# Tuning a minibinder against an EVE domain protein

The target is an EVE domain-containing protein from Nocardioides, possibly a single domain of it. Its site is mostly loops, bordered by helix and strand, with several basic and aromatic residues.

Target sequence: MHAVLLTWNPGPDDDYVWSPETWEREVVDAIEANGPVATTWGVGRHVNGIDPGDTAFLYRQGPHGRGIVARGVIRSTPWTAPHWDPERSRRGAATRVVDLELVEAVPLAEAIEVTELEMATPEFPWRKVYSSGRRTPPSVTERLLHLWRLHHDDG

Starting 64-residue minibinder: DEEEPIMDLRILDQLLELGKARGDPDFVRAYNEFMATTPEPDFDKFGDFLSERHPQHMDYLRGY

In silico complex, binder last:
């Protein structure tokens, strides 16, 4: 069993998908109030081995650090969309996306930080994840699921 | 089926075209160095190459 590692990599100036405030309101609080939050997420170059029902983890990167902030469930196979950056899409760049349900999330300050991920799963190159949709090996997946439960809601 | 290696090569070509469109000859030179020196080039190898040799260009990889 693998998990799909979905990356959230904001630019140096902002969180272009969510700000910390809108993340808390639109994801964290919304899950508590209304259940899973449906969205889509890029998987870019990863076209094989991503299937409905697969576990996903949202791995936020960028200038404020690296950490896992949410657990989700994949709800489609990858489908083709224009690249989100207008400059690239004008040149014919496309990307692949999946339907995603975010089922558990934490405030950004409560992320499982990269140093903790490295301690729990040292064989996985957490600092060299350059693209979204990378699959974790089964042993890494098992430890991520355990770590997530310890830290975020099912104690 | 080797769809992911084909996607990687297509993405690498798109990055070259982006570098040309931006008028960024330093990125284009880095790209050409990578392609000339790296057997079986793929996206992760390019990420390693840029992070080690040309970290100023890592922003080209955002969105993948």
């Amino acid at each position: 069993m693998h998990a799909v590692l979905l990356t959230w990599n904001p630019g140096p100036d902002d969180d272009y998908v969510w700000s910390p405030e809108t993340w808390e309101r639109e994801v964290v609080d919304a899950i508590e109030a209304n259940g899973p939050v449906a969205t889509t997420w890029g998987v870019g170059r990863h076209v094989n081995g991503i299937d409905p029902g697969d576990t996903a983890f949202l791995y936020r990167q960028g200038p404020h650090g690296r950490g896992i902030v949410a657990r989700g469930v994949i709800r489609s196979t990858p489908w083709t969309a224009p690249h989100w950056d207008p400059e690239r899409s004008r040149r014919g760049a496309a990307t692949r996306v999946v339907d995603l349900e975010l089922v558990e999330a934490v405030p950004l300050a409560e992320a499982i930080e990269v140093t903790e991920l490295e301690m729990a799963t040292p064989e996985f190159p957490w600092r060299k994840v350059y693209s979204s949709g990378r699959r974790t090996p089964p042993s890494v997946t098992e430890r991520l699921l355990h770590l997530w439960r310890l830290h975020h809601d099912d104690g | 089926d080797e769809e992911e290696p084909i996607m990687d090569l297509r993405i690498l070509d798109q990055l070259l075209e982006l570098g040309k469109a931006r008028g960024d000859p330093d990125f284009v030179r880095a790209y050409n160095e990578f392609m000339a020196t790296t057997p079986e080039p793929d996206f992760d190898k390019f990420g390693d190459f840029l992070s080690e040799r040309h970290p100023q260009h890592m922003d080209y990889l955002r969105g993948y």

All structures and outcomes here come from computation, with no affinity measured. Each candidate edits the working design, the best binder so far, and is compared with it.

## 1. D1Q/D8A/R62H

Binder D1 grazes target N48, and D8 in helix 1 salt-bridges target R45. Loop residue R62 hydrogen-bonds to target N9 and R88. Would this variant bind more weakly or more strongly?

Prediction: More weakly, most likely. No reliable pose emerges. Losing the R45 charge pair may contribute, but the edits cannot be separated.

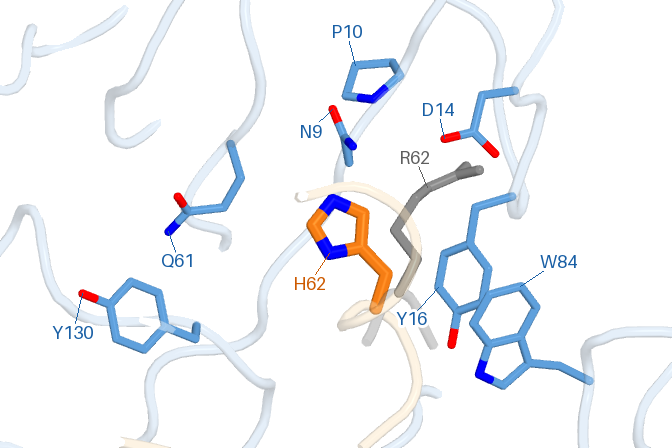
R62H near target N9, Y16 and W84, with the old side chain gray, the new one orange and target residues blue. In every panel, a dashed line is a polar contact in that particular model; the discussion ignores those that don't recur across predictions.

## 2. E3D

Binder E3, early in helix 1, rests against target V47. Gain, loss or no change from E3D?

Prediction: No change. The shorter aspartate keeps no steady contact, suggesting that this packing contributes little here.

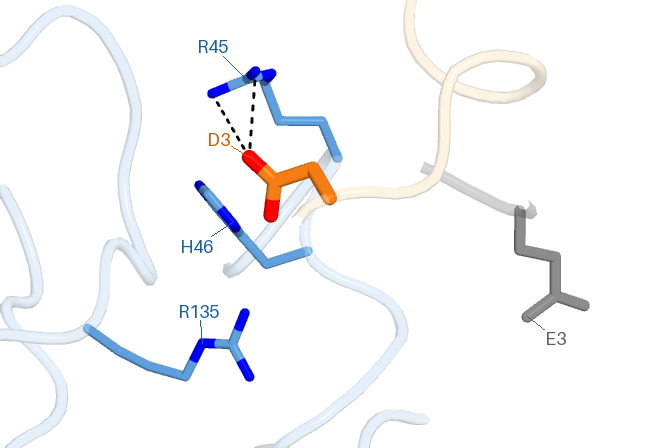
E3D near target R45, H46 and R135, with the old binder overlaid on the new pose.

## 3. Q14D

Binder Q14 in helix 1 lies against target A93. With Q14D, does the binder become less sticky?

Prediction: No, about equally sticky. D14 finds no lasting partner, and binder Y64 leaves target H83. Neither lost contact seems essential.

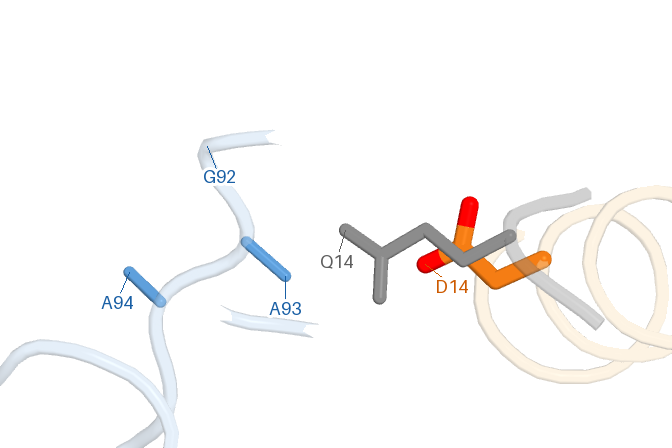
Q14D beside target G92, A93 and A94.

## 4. E17Q

Binder E17 in helix 1 only brushes target R91. Does E17Q improve binding?

Prediction: No, it is roughly neutral. Q17 makes no stable contact, and the acid probably had little to offer at that distance.

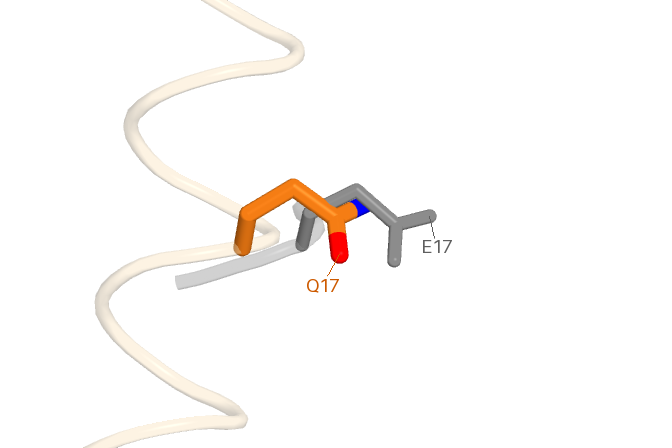
E17Q, with no target residue close enough to draw.

## 5. Q14D/E17F/R62P

Binder Q14 touches target A93, E17 grazes target R91, and R62 hydrogen-bonds to target N9 and R88. Is this trio expected to increase affinity?

Prediction: Yes, an increase is expected, and all three edits are kept. The pose shifts: D14 salt-bridges target R91, F17 lies against that arginine, and P62 meets target W84. Binder D48 pairs with target K128, while binder R22 no longer crowds the like-charged target R88. Y64 gives up target H83 and S132. Better charge matching may explain the gain, though Q14D alone was neutral and no single edit can take the credit.

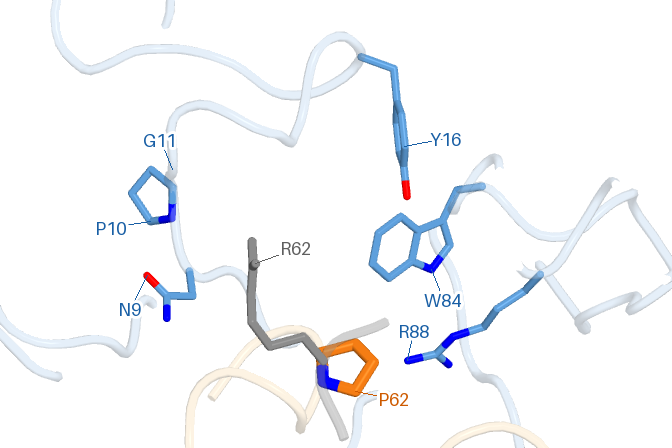
R62P near target N9, W84 and R88.

## 6. M7E

Binder M7 in helix 1 leans on target R45. Would the M7E variant bind more weakly or more strongly?

Prediction: Probably neither. E7 touches target R45 and V47 and salt-bridges target R96. However, binder R22 loses its bridge to target D85, and binder D48 stops packing against target Y130, perhaps cancelling the benefit.

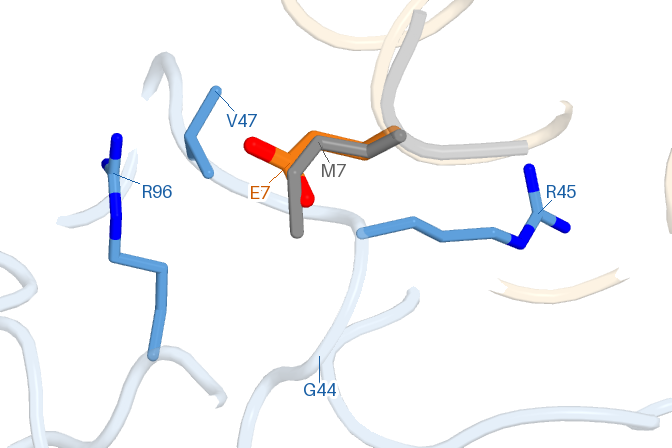
M7E among target R45, V47 and R96.

## 7. R10Y

Binder R10 in helix 1 has no regular target partner. Gain, loss or no change from R10Y?

Prediction: No change. Y10 finds no partner either. Binder R22 loses its bridges to target D85 and E87, apparently at little cost.

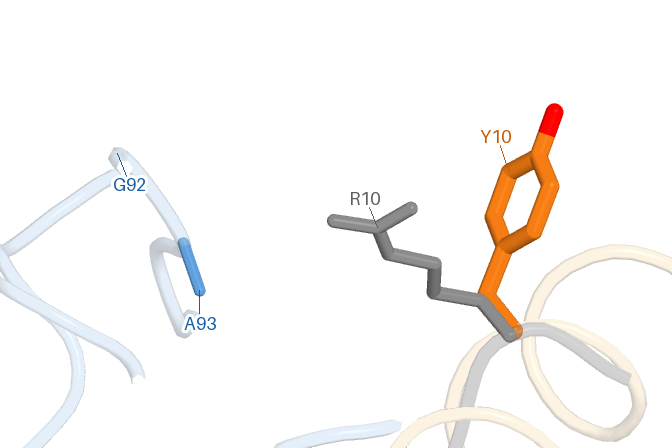
R10Y near target G92 and A93.

## 8. F17M/A21M

In helix 1, binder F17 rests on target R91, while A21 makes no steady contact. Does this pair make the binder less sticky?

Prediction: No, about equally sticky. M17 lets go of R91 and M21 takes it up, so one hydrophobic contact may substitute for another.

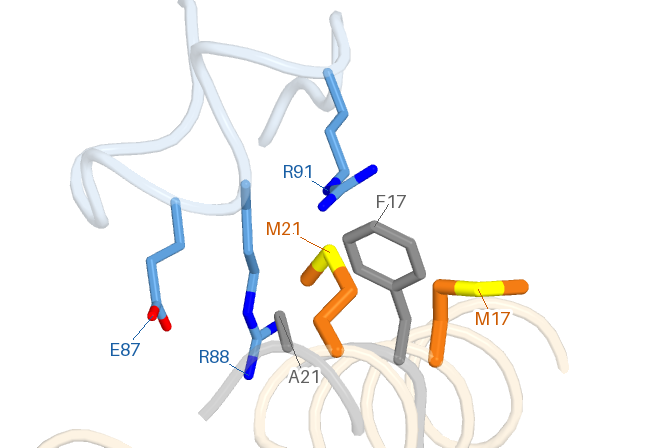
F17M and A21M near target E87, R88 and R91.

## 9. E4D/D13E/F17Q

In helix 1, binder E4 hydrogen-bonds to the target's N48 backbone, D13 skims target R91, and F17 lies against it. Do these edits improve binding?

Prediction: No, they make it worse, and are dropped. D4 only grazes target R45 and N48, while E13 and Q17 hold nothing steadily. Binder D48 also loses its bridge to target K128. Shortening residue 4 and uncovering R91 are both plausible causes.

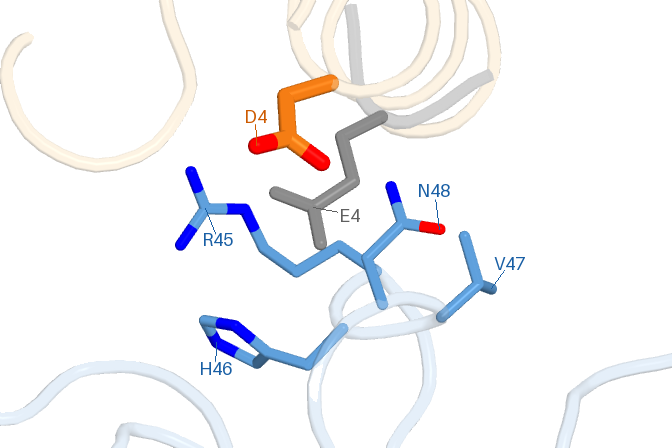
E4D beside target R45, V47 and N48.

## 10. D48H/Y64N

Binder D48 in helix 3 salt-bridges target K128 and hydrogen-bonds to target Y130. The terminal Y64 packs against target R66 and Y130 and hydrogen-bonds to target G62, R66 and R127. Is this pair expected to increase affinity?

Prediction: No; a large decrease is expected. The complex has no dependable pose, perhaps because two neighboring anchors, an acid and an aromatic ring, disappear together.

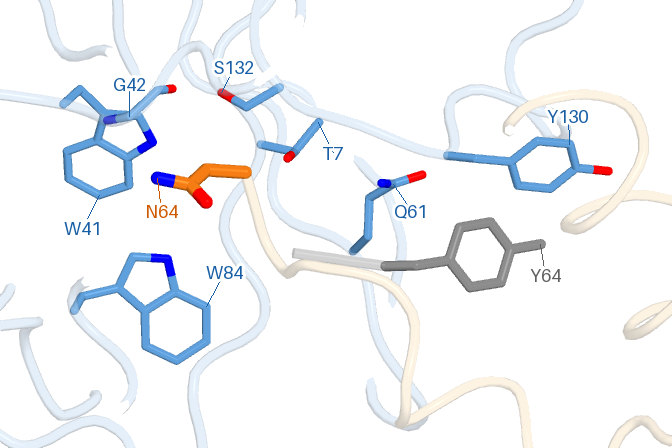
Y64N overlaid on the earlier pose, near target Q61, W84 and Y130.

## 11. I11L

Binder I11 in helix 1 sits against target R45. Would the I11L variant bind more weakly or more strongly?

Prediction: More strongly, most likely, so L11 is carried forward. It keeps the R45 contact, and binder E4 gains packing against target V47 and N48, although binder R22 loses its bridges. Leucine's different branching may let the helix settle more snugly.

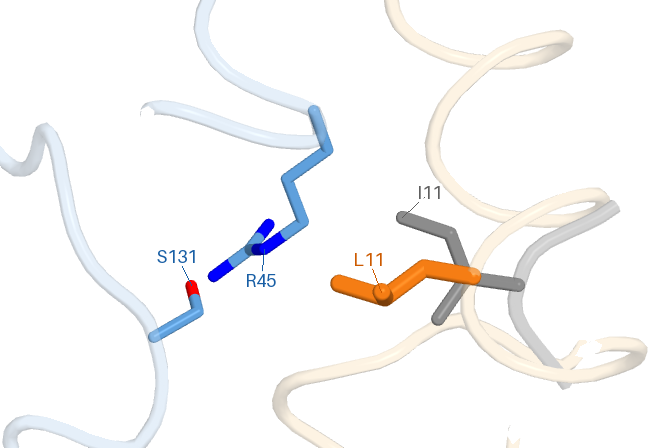
I11L near target R45 and S131.

## 12. P5R/F43L

Binder P5 in helix 1 has no steady contact. F43 in helix 3 presses against target R45, Y130 and S131. Gain, loss or no change from this pair?

Prediction: Gain, and both edits stay. R5 has no stable partner, and L43 only brushes the same three residues, so the contacts do not explain the result. Removing proline might steady the helix.

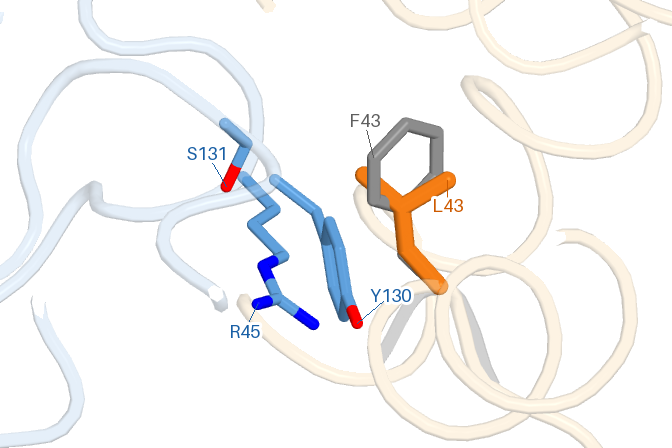
F43L near target R45, Y130 and S131.

## 13. E4Y/F17Y/L18F

Binder E4 packs against and hydrogen-bonds to target V47 and N48. F17 touches target E87, R88 and R91, while neighboring L18 has no lasting partner. Do these edits make the binder less sticky?

Prediction: Yes, much less sticky. Y4 moves to target R45 and H46, Y17 retains only R91, and F18 meets R88. Binder L11 leaves target G44. The new aromatic contacts seem a poor trade for glutamate's backbone bonds, though any of the edits could be responsible.

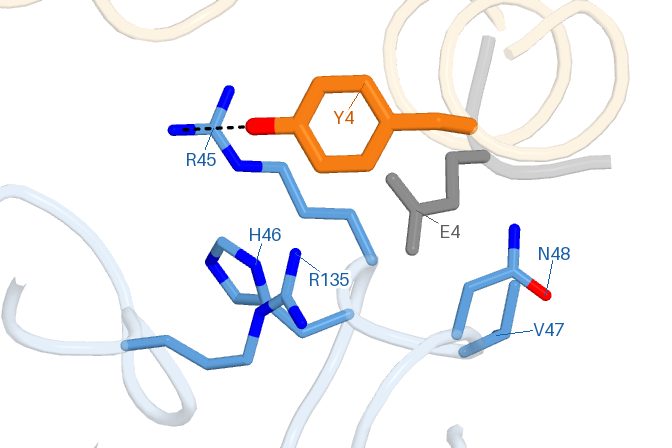
E4Y among target R45, H46, V47 and N48.

## 14. D48M/G63Q

Binder D48 engages target K128 and Y130, and the backbone of G63, in the terminal loop, hydrogen-bonds to target Y16 and Q61. Does this pair improve binding?

Prediction: No, it makes binding far worse, leaving no trustworthy pose. Methionine cannot form the salt bridge, and glutamine may crowd a spot suited to glycine. Either could suffice.

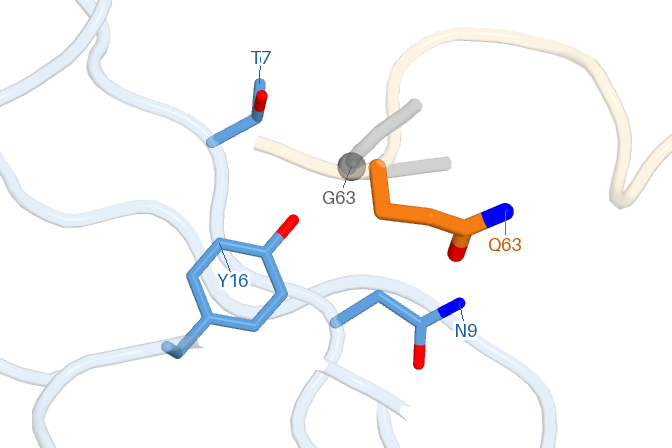
G63Q overlaid on the earlier pose, near target T7, N9 and Y16.

## 15. Y64L

Binder Y64 lies against target R66 and Y130, with hydrogen bonds to target G62, R66 and R127. Is Y64L expected to increase affinity?

Prediction: No; a large decrease is expected. L64 keeps Y130 and makes a backbone bond to target N9, but the other contacts vanish. Binder M58 also leaves Y130. This lone edit suggests that tyrosine's ring and hydroxyl hold the tail in place, consistent with the candidate containing Y64N.

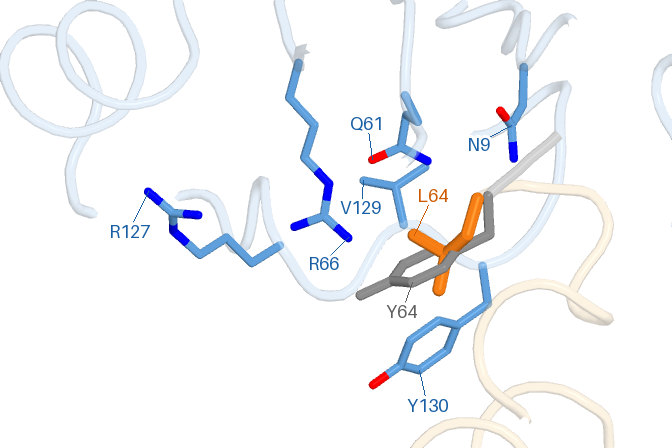
Y64L near target R66, R127 and Y130.

## 16. M7E

Binder M7 now touches target R45, V47 and R96. Would M7E make this working design bind more weakly or more strongly?

Prediction: More strongly, most likely, and E7 is adopted. It preserves all three contacts and adds the R96 salt bridge. The same edit was neutral in candidate 6; this time nothing is lost elsewhere, which may let the bridge pay off.

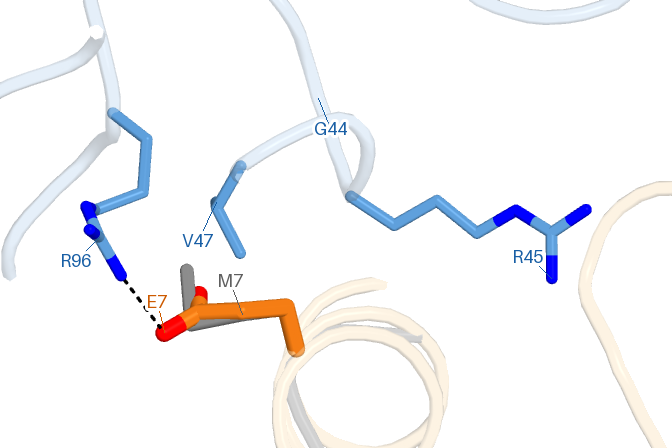
M7E beside target G44, R45, V47 and R96.

## 17. E7D/L61V

Binder E7 packs against target R45, V47 and R96 and salt-bridges the last. L61, in the terminal loop, rests on target Y130. Gain, loss or no change from this pair?

Prediction: Loss, and a large one, with no credible pose. Both side chains become shorter and may fall short of their partners, but their effects cannot be told apart.

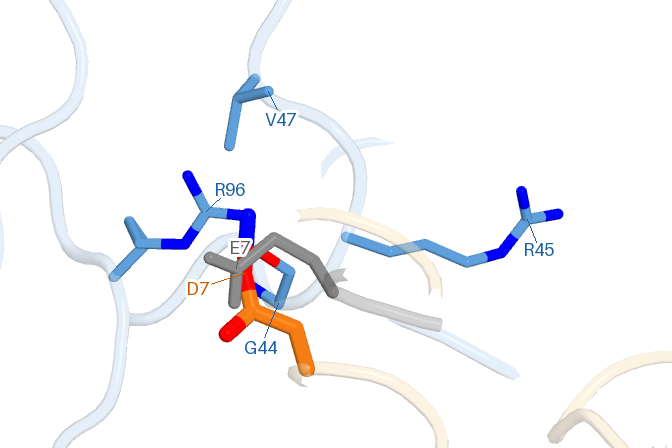
E7D near target R45, V47 and R96.

## The resulting design

The best design is candidate 16, carrying P5R/M7E/I11L/Q14D/E17F/F43L/R62P. It is predicted to bind far better than the start, with a confidently modelled interface.

Final sequence: DEEERIEDLRLLDDLLFLGKARGDPDFVRAYNEFMATTPEPDLDKFGDFLSERHPQHMDYLPGY

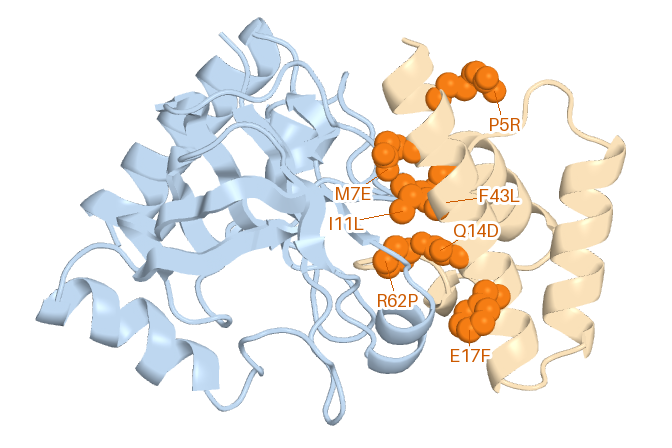
The final complex, with the target pale blue, the binder pale orange and side chains that differ from the start as orange spheres.

## What this target wants

The predictions favor an acidic helix 1 facing the target's arginines. Binder E7 pairs with target R96, D8 with target R45, and D14, in the final pose, with target R88. Binder E4 reaches the target backbone at V47 and N48. Hydrophobic side chains complete this face, with binder L11 against target G44 and R45, and F17 against target R88 and R91.

The other anchor surrounds target Y130. Here the models favor an acid at binder position 48 for target K128, hydrophobic M58 and L61, glycine at 63 and, most clearly, tyrosine at 64.

Avoid replacing binder Y64. Shortening E4, E7 or L61, putting a ring at 4, removing the charge of D8 or D48, and enlarging G63 also look risky, although each was tested only alongside other edits.